The target was the MTTase N-terminal domain of tRNA-2-methylthio-N(6)-dimethylallyladenosine synthase from Bifidobacterium longum.

Target sequence: GVFHIHTLGCQMNVHDSERIAGVLEANGYVPATEDQINDNDLDLLVLNTCAVRENAAERMYGTIGRFNRVKLVRPNLQIAVGGCMAQLDRKKIADTAPWVSAVFGTKNIEDLPKLLDQNRA

Starting minibinder sequence: SKLKRRIVAEFLRKIIGTKAKPEDFSFLPYDGKVVFSDKNGKQYVVREKNGDYYVRDLDDDDFEKKISKSMFELMKDVAKEEFEDYLNQ

The two are predicted to dock like this:
């Protein structure tokens, strides 16, 4: 499928974004073009979160809420949330935003493809 | 869309100066607050501070607009309704 990684809050997560992309590419995903990103023509959107920046939780939940509305128009879109905020706040993200297909921490980036397959049914 | 959402959207259009339609806003309840985004991904938070209620722009610390308690409660209702609509699909 076609994926895009959206890094929230700060640039300190660049290395994690590269790791996430590598895991996805190894599992048959391809990165989205700029046109696909702009049109939300994606199979997977990964939100790579940061806990350091002011208002990090508000920014994360605002972005998750916005992409719920995209998912209403594109129901096959999967949304995954990772990074520091996902590591710290995993259960609350799952409870607050049930349309999120996967919540993965910094310690289990390699598990992302399996989490996505489990929620495809 | 419901009357509540239209009222909230018209109010927000005046406060933030956008021409966004009611359906272009997204709302999510979080930790006693409401976070919302417009069509372009611009983000705001609505929260209580010292007994008063405010809309803040997450990217502009100088933007803080006081709102009524009744408007805050209406925004919370809209956010809750959006969450419940998702669960019923």
């Amino acid at each position: 499928g076609v994926f895009h990684i959206h890094t929230l809050g700060c640039q300190m997560n660049v290395h994690d974004s590269e790791r996430i992309a590598g895991v996805l590419e190894a599992n048959g995903y391809v990165p989205a073009t700029e046109d696909q990103i702009n049109d939300n023509d994606l199979d997977l959107l990964v939100l790579n979160t940061c806990a350091v920046r002011e208002n990090a939780a508000e920014r994360m939940y605002g972005t998750i809420g916005r992409f719920n509305r995209v998912k209403l128009v594109r129901p096959n879109l999967q949304i995954a949330v990772g990074g520091c905020m996902a590591q710290l706040d995993r259960k609350k993200i799952a409870d607050t935003a049930p349309w999120v297909s996967a919540v993965f921490g910094t310690k289990n980036i390699e598990d992302l493809p399996k989490l996505l397959d489990q929620n495809r049914a | 869309s419901k009357l509540k959402r239209r009222i909230v959207a018209e109010f927000l259009r005046k406060i933030i100066g956008t021409k966004a339609k009611p359906e272009d806003f997204s709302f999510l309840p979080y930790d006693g607050k409401v976070v919302f985004s417009d069509k372009n991904g611009k983000q705001y938070v609505v929260r209580e501070k010292n007994g008063d209620y405010y809309v803040r722009d997450l990217d502009d610390d100088d933007f803080e607009k006081k709102i009524s308690k009744s408007m805050f409660e209406l925004m919370k209702d809209v956010a809750k309704e959006e969450f419940e609509d998702y669960l019923n699909q």

All structures and binding outcomes described here were computed, and none was measured.

The first design introduced L58I/D59E/F83W into the starting binder. Leu58 had packed against target Asn55, Glu58 and Arg59, Asp59 had formed a salt bridge with target Arg59, and Phe83 had rested on target Pro98 and Trp99. The predicted effect was negative, and the starting binder remained the parent. No reliable binding mode emerged, so the loss could not be traced to any one mutation.

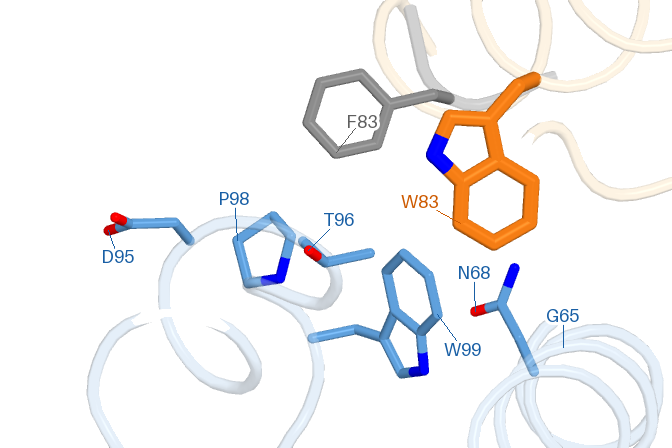
F83W near target Pro98 and Trp99, with the old side chain in gray, the new one in orange and target residues in blue. In every panel, a dashed line is a polar contact in that particular model; the text goes by what most predictions agree on, which may be fewer bonds.

Q43E altered a strand glutamine that packed against target Arg59 and hydrogen-bonded to its backbone and to target Thr63. The predicted effect was negative, and the parent was kept. The binder could no longer be placed with confidence. Glutamate lacks the amide hydrogens of glutamine, so it probably could not donate the bond to the target backbone.

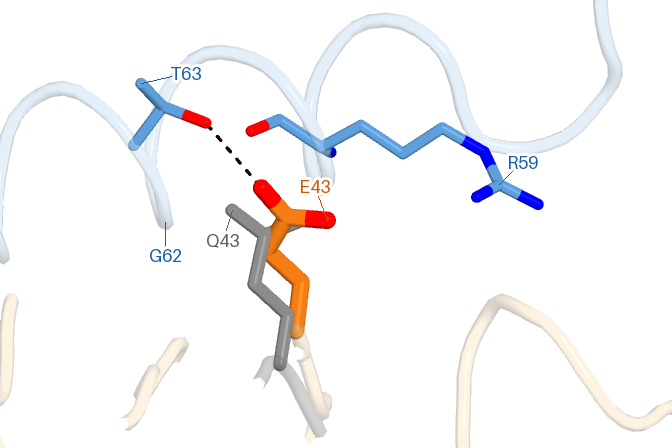
Q43E with target Arg59, Gly62 and Thr63.

S26F/D59E changed a serine lying against target Arg69 and the aspartate paired with target Arg59. The pair had a negative predicted effect and was dropped. Again the model found no dependable arrangement. A phenyl ring may have crowded the serine's site, but its contribution was not isolated.

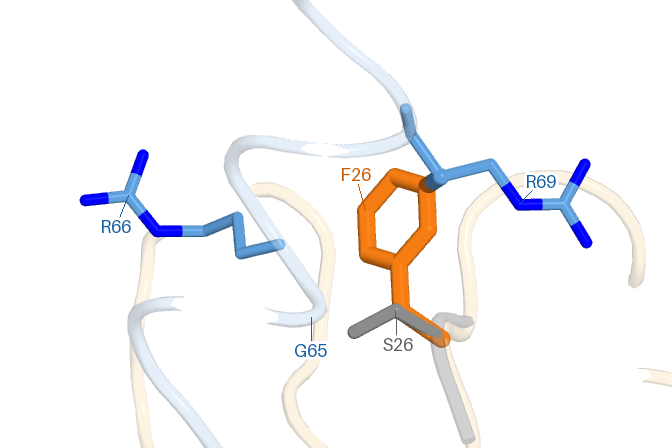
S26F with target Gly65, Arg66 and Arg69.

E82D shortened a residue in the binder's second helix that formed a salt bridge with target Arg69. Here the predicted effect was positive, and the design became the parent. Asp82 kept the bridge, binder Asp59 gained one with target Arg53, and binder Tyr86 traded packing on target Pro98 for packing and a hydrogen bond at target Gly65. The shorter acid may have held its partner with less flexibility while letting the helix settle differently.

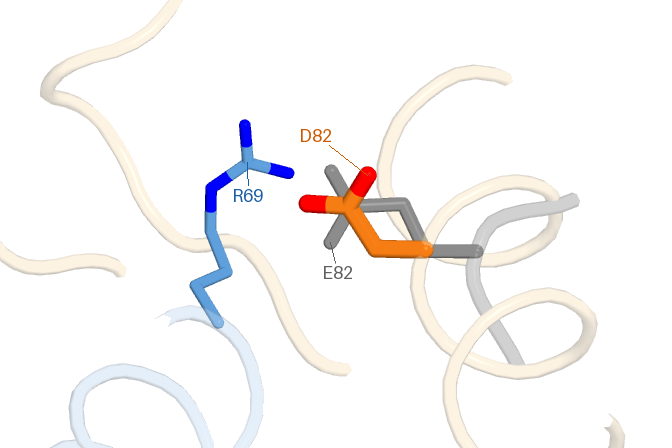
E82D with target Arg69.

K39V replaced a loop lysine that only grazed target Arg66. Its predicted effect was negative, leaving the parent in place. Val39 made no consistent target contact, and losses elsewhere included the bridge from binder Asp59 to target Arg53. The cost was probably indirect, perhaps because a branched, nonpolar residue suited the loop poorly.

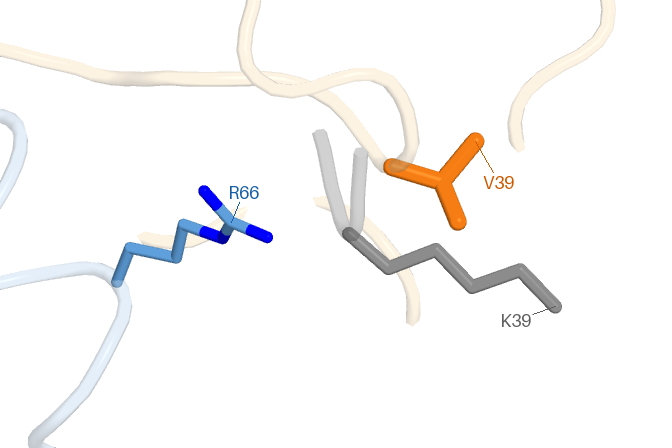
K39V with target Arg66.

V35I enlarged a strand residue that sat against target Glu58, Tyr61 and Gly62. The mutation was negative in predicted effect and was set aside. Ile35 packed only on target Glu58, and hydrogen bonds from binder Phe25 to target Arg69 and from binder Tyr86 to target Gly65 disappeared. With this parent's surrounding side chains, the extra methyl group may have disturbed the fit against the target helix.

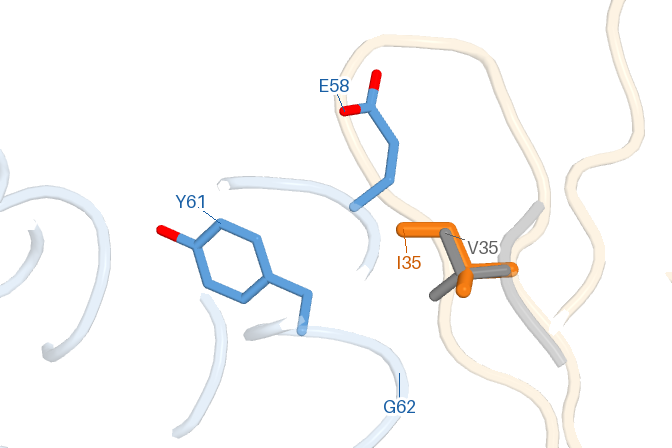
V35I with target Glu58, Tyr61 and Gly62.

V35I/S37A combined the same mutation with a change to a serine at the fringe of target Gly62 and Arg66. The predicted effect was negative, and the parent stood. This time no credible complex was obtained, suggesting that removing the nearby hydroxyl did nothing to accommodate the isoleucine.

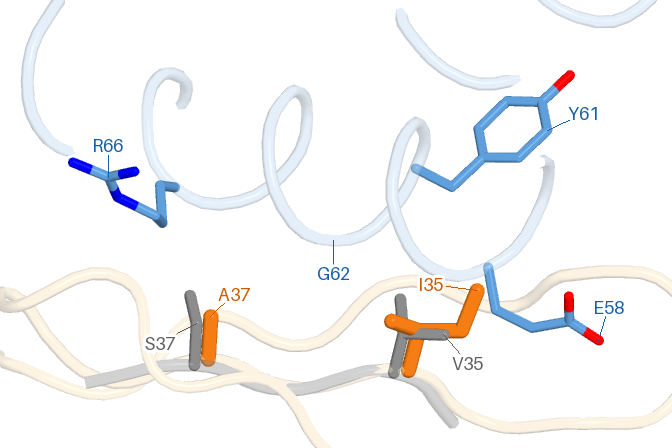
V35I/S37A with target Glu58, Tyr61, Gly62 and Arg66.

Y30V/F83L replaced two aromatic residues: Tyr30, which covered target Ala57, Glu58 and Tyr61, and Phe83, which contacted target Trp99. Together they had a positive predicted effect, and both were carried forward. Val30 retained target Tyr61, while Leu83 reached target Pro98 as well as Trp99. Binder Leu28 gained packing on target Gly65 and Thr96, and binder Asp31 paired with target Lys92. Smaller hydrophobic side chains may have allowed a closer approach, although neither mutation was tested alone.

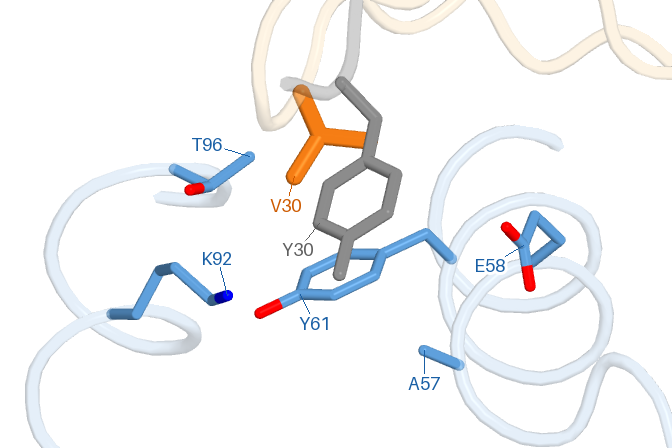
Y30V with target Ala57, Glu58, Tyr61, Lys92 and Thr96.

Q43E/D82E changed the glutamine bonded to target Arg59 and Thr63, along with the aspartate that packed and paired with target Arg69. The predicted effect was strongly negative, and neither mutation was kept. Glu43 still bonded to target Thr63 but lost target Arg59, while Glu82 kept the salt bridge without the packing. Both changes agreed with the earlier single mutations, which favored an amide at 43 and the shorter acid at 82.

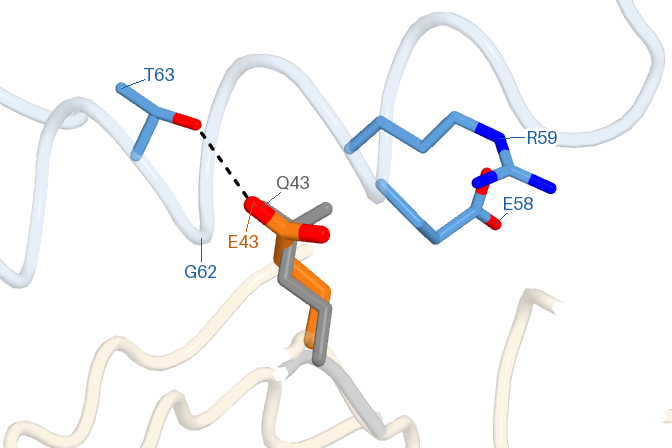
Q43E with target Glu58, Arg59, Gly62 and Thr63.

In D31E/G41E/Q89Y, Asp31 had been paired with target Lys92, Gly41 had lain near target Arg66, and Gln89 had brushed target Lys71, Leu72 and Pro75. A large negative effect was predicted, and the design was discarded. Glu31 kept its bridge, Glu41 formed one with target Arg66, and Tyr89 engaged target Leu72 and Pro75. However, binder Leu28, Val35 and Leu83 lost packing on target Gly65, Gly62 and Pro98, respectively. The peripheral gains may have come at the expense of the central fit.

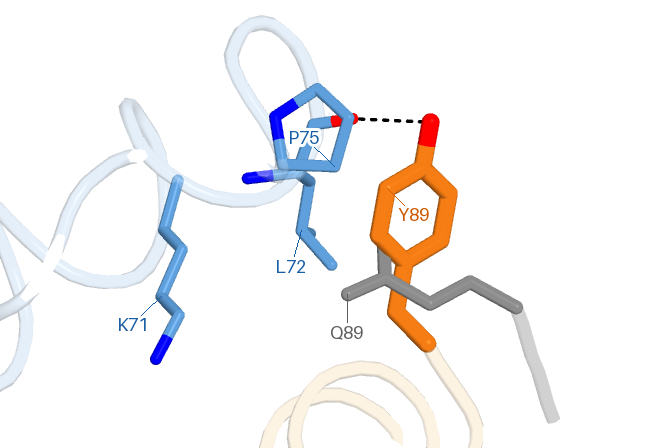
Q89Y with target Lys71, Leu72 and Pro75.

F25W enlarged a loop residue in marginal contact with target Arg69. The predicted effect was strongly negative, so Phe25 stayed. Trp25 was just as peripheral, and the backbone of binder Glu23 lost its hydrogen bond to target Arg69. The larger ring may have shifted the loop, though the contacts hardly explained so large a penalty.

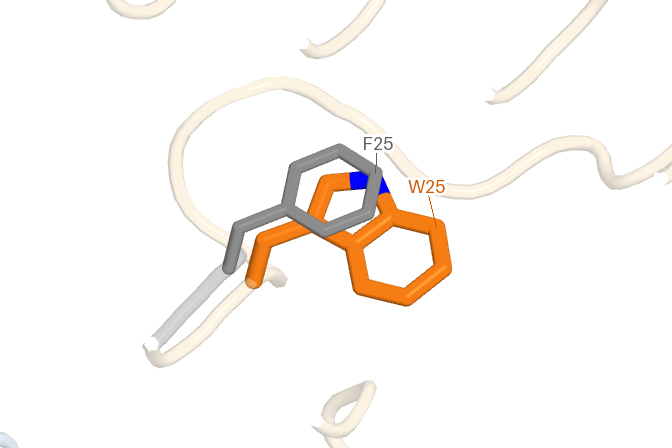
F25W, with no target residue close enough to be shown.

D38M/K39Y/L58N altered two residues on the margin of target Arg66 and the leucine resting on target Asn55, Glu58 and Arg59. The combination was strongly negative in predicted effect and was abandoned. Met38 and Tyr39 stayed marginal. Asn58 kept its backbone hydrogen bond and packing with target Arg59 but left target Asn55 and Glu58. Losing the leucine's nonpolar surface was a plausible cause, although the other mutations could have contributed.

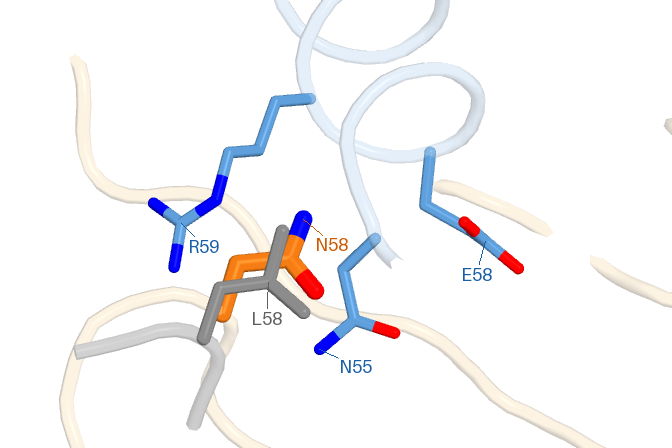
L58N with target Asn55, Glu58 and Arg59.

E23K/F25W changed the glutamate whose backbone bonded to target Arg69 and the phenylalanine just within reach of it. The prediction was for a negative effect, and the parent was retained. Lys23 preserved the bond, which needed no particular side chain, and Trp25 again added little. Binder Leu83 and Tyr86 both lost target Pro98, so poorer packing there may have outweighed new contacts made by binder Ser26.

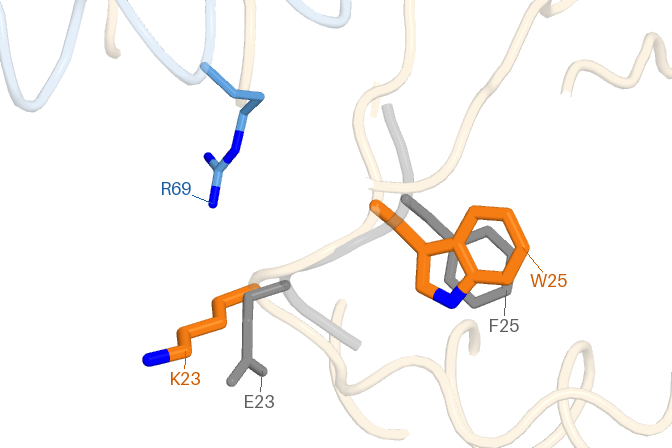
E23K/F25W with target Arg69.

D82K reversed the charge of the aspartate that packed and paired with target Arg69. Its predicted effect was large and negative, and Asp82 was kept. The complex could not be modelled reliably. Replacing a salt bridge with two neighboring positive charges was the likely cause.

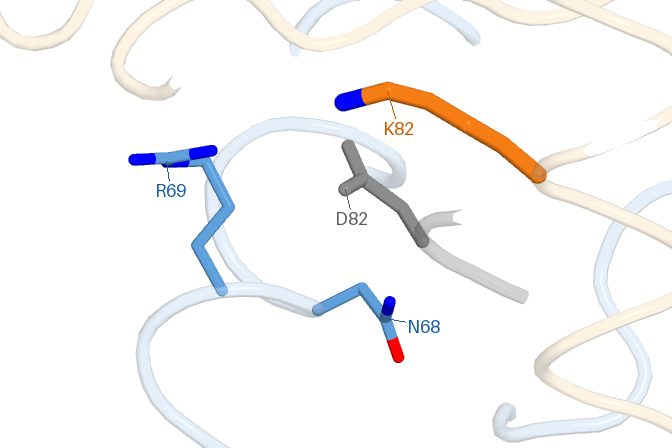
D82K with target Asn68 and Arg69.

K33R/D38Q/D59E involved the binder's partners for target Glu58 (Lys33) and Arg59 (Asp59), plus an aspartate at the edge of target Arg66. The predicted effect proved negative, and the parent was unchanged. Arg33 kept its bridge, Gln38 remained peripheral, and Glu59 paired with both target Arg53 and Arg59. Binder Leu28 and Val35 lost target Gly65 and Tyr61, respectively, suggesting that extra charge pairing did not compensate for looser packing.

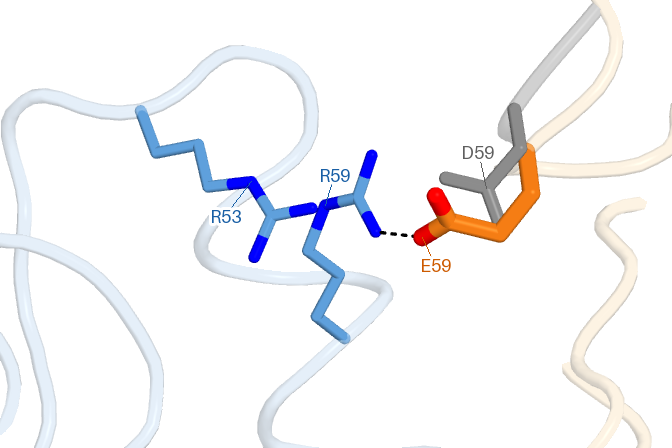
D59E with target Arg53 and Arg59.

Y86V removed a helical tyrosine that lay against target Pro98 and Trp99. A strongly negative effect was predicted, and the mutation was rejected. Val86 contacted target Asn68, Leu72 and Trp99 but not Pro98, while binder Leu28 lost target Gly65 and Thr96. Valine probably could not reproduce the ring's broad coverage, and it is also less favorable in a helix.

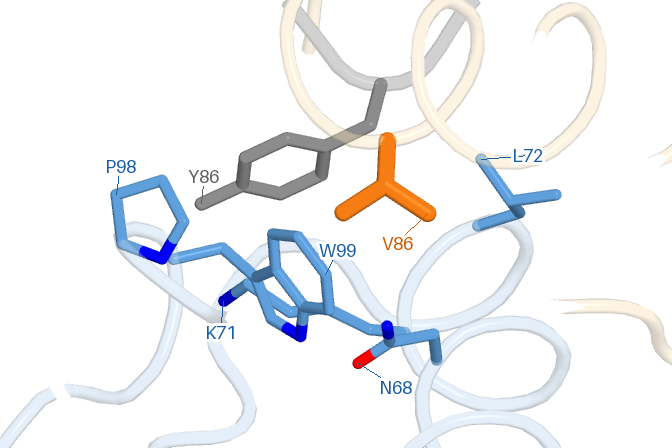
Y86V with target Asn68, Lys71, Leu72, Pro98 and Trp99.

L28I/V35I/D85T changed Leu28, which packed against target Tyr61, Gly65, Thr96 and Trp99; Val35, against target Glu58, Tyr61 and Gly62; and Asp85, against target Leu72. The predicted effect was positive, and the design became the parent. Ile28 and Thr85 kept those partners, while Ile35 held target Glu58 and Gly62. Binder Ser26 gained a hydrogen bond to the backbone of target Arg66, and binder Asp82 reached target Leu72. Isoleucine suits a strand, and threonine may have suited a leucine neighbor better than a charge did, but no mutation could be credited individually. Since V35I alone had been unfavorable, it was either helped by its new context or outweighed.

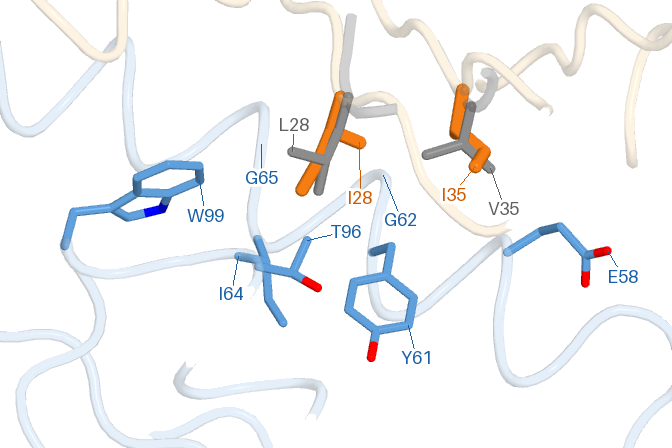
L28I/V35I with target Glu58, Tyr61, Gly62, Ile64, Gly65, Thr96 and Trp99.

S26Y/D59E replaced the serine that packed on target Arg66 and Arg69 and bonded to the Arg66 backbone, together with the aspartate paired with target Arg59. The predicted effect was strongly negative, and both were left out. Glu59 kept its bridge. Tyr26 spread across target Gly65, Asn68, Arg69 and Trp99 but lost the hydrogen bond, while binder Ile28 lost target Thr96 and binder Asp82 no longer packed on target Arg69. The ring may have displaced its neighbors, although both aromatic mutations at 26 were accompanied by D59E.

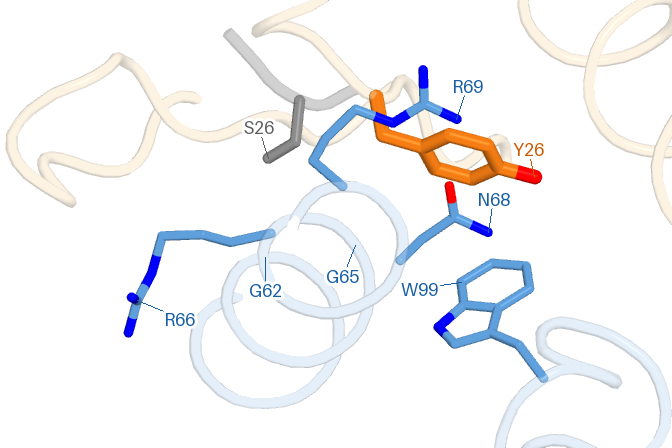
S26Y with target Gly62, Gly65, Arg66, Asn68, Arg69 and Trp99.

The best design therefore carried L28I/Y30V/V35I/E82D/F83L/D85T. Its interface was modelled with confidence, and its predicted effect relative to the starting binder was strongly positive.

Final sequence: SKLKRRIVAEFLRKIIGTKAKPEDFSFIPVDGKVIFSDKNGKQYVVREKNGDYYVRDLDDDDFEKKISKSMFELMKDVAKEDLETYLNQ

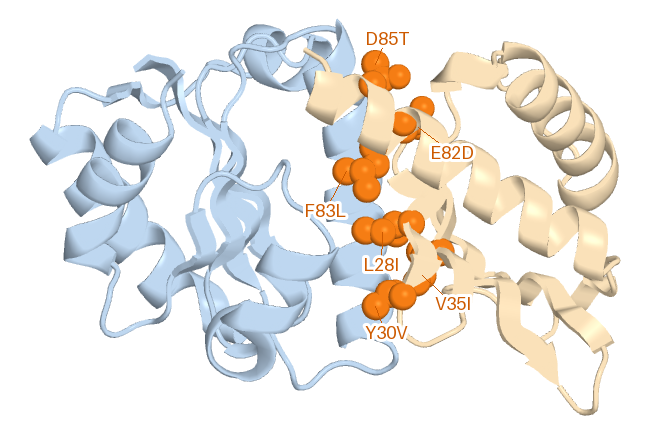
The final complex, with the target in pale blue, the binder in pale orange and side chains that differ from the start as orange spheres.

Overall, the predictions favored compact hydrophobic residues at binder positions 28, 30 and 35, laid along the target helix from Glu58 to Gly65, with position 28 also reaching target Thr96 and Trp99. They favored leucine at 83 and an aromatic ring at 86 over target Pro98 and Trp99. The clearest polar preferences were glutamine at 43, bonding to target Thr63 and the Arg59 backbone, and aspartate at 82, facing target Arg69. With less direct evidence, they favored a small serine at 26, leucine at 58, threonine at 85 beside target Leu72, and salt bridges from binder Asp31, Lys33 and Asp59 to target Lys92, Glu58 and Arg59, respectively.

The predictions disfavored an acid at 43, a positive charge at 82, valine at 39 or 86, and tryptophan at 25. Every design with an aromatic residue at 26 or glutamate at 59 also fared worse, though neither was tested alone. Added salt bridges and peripheral contacts brought no predicted advantage in designs that also gave up central packing.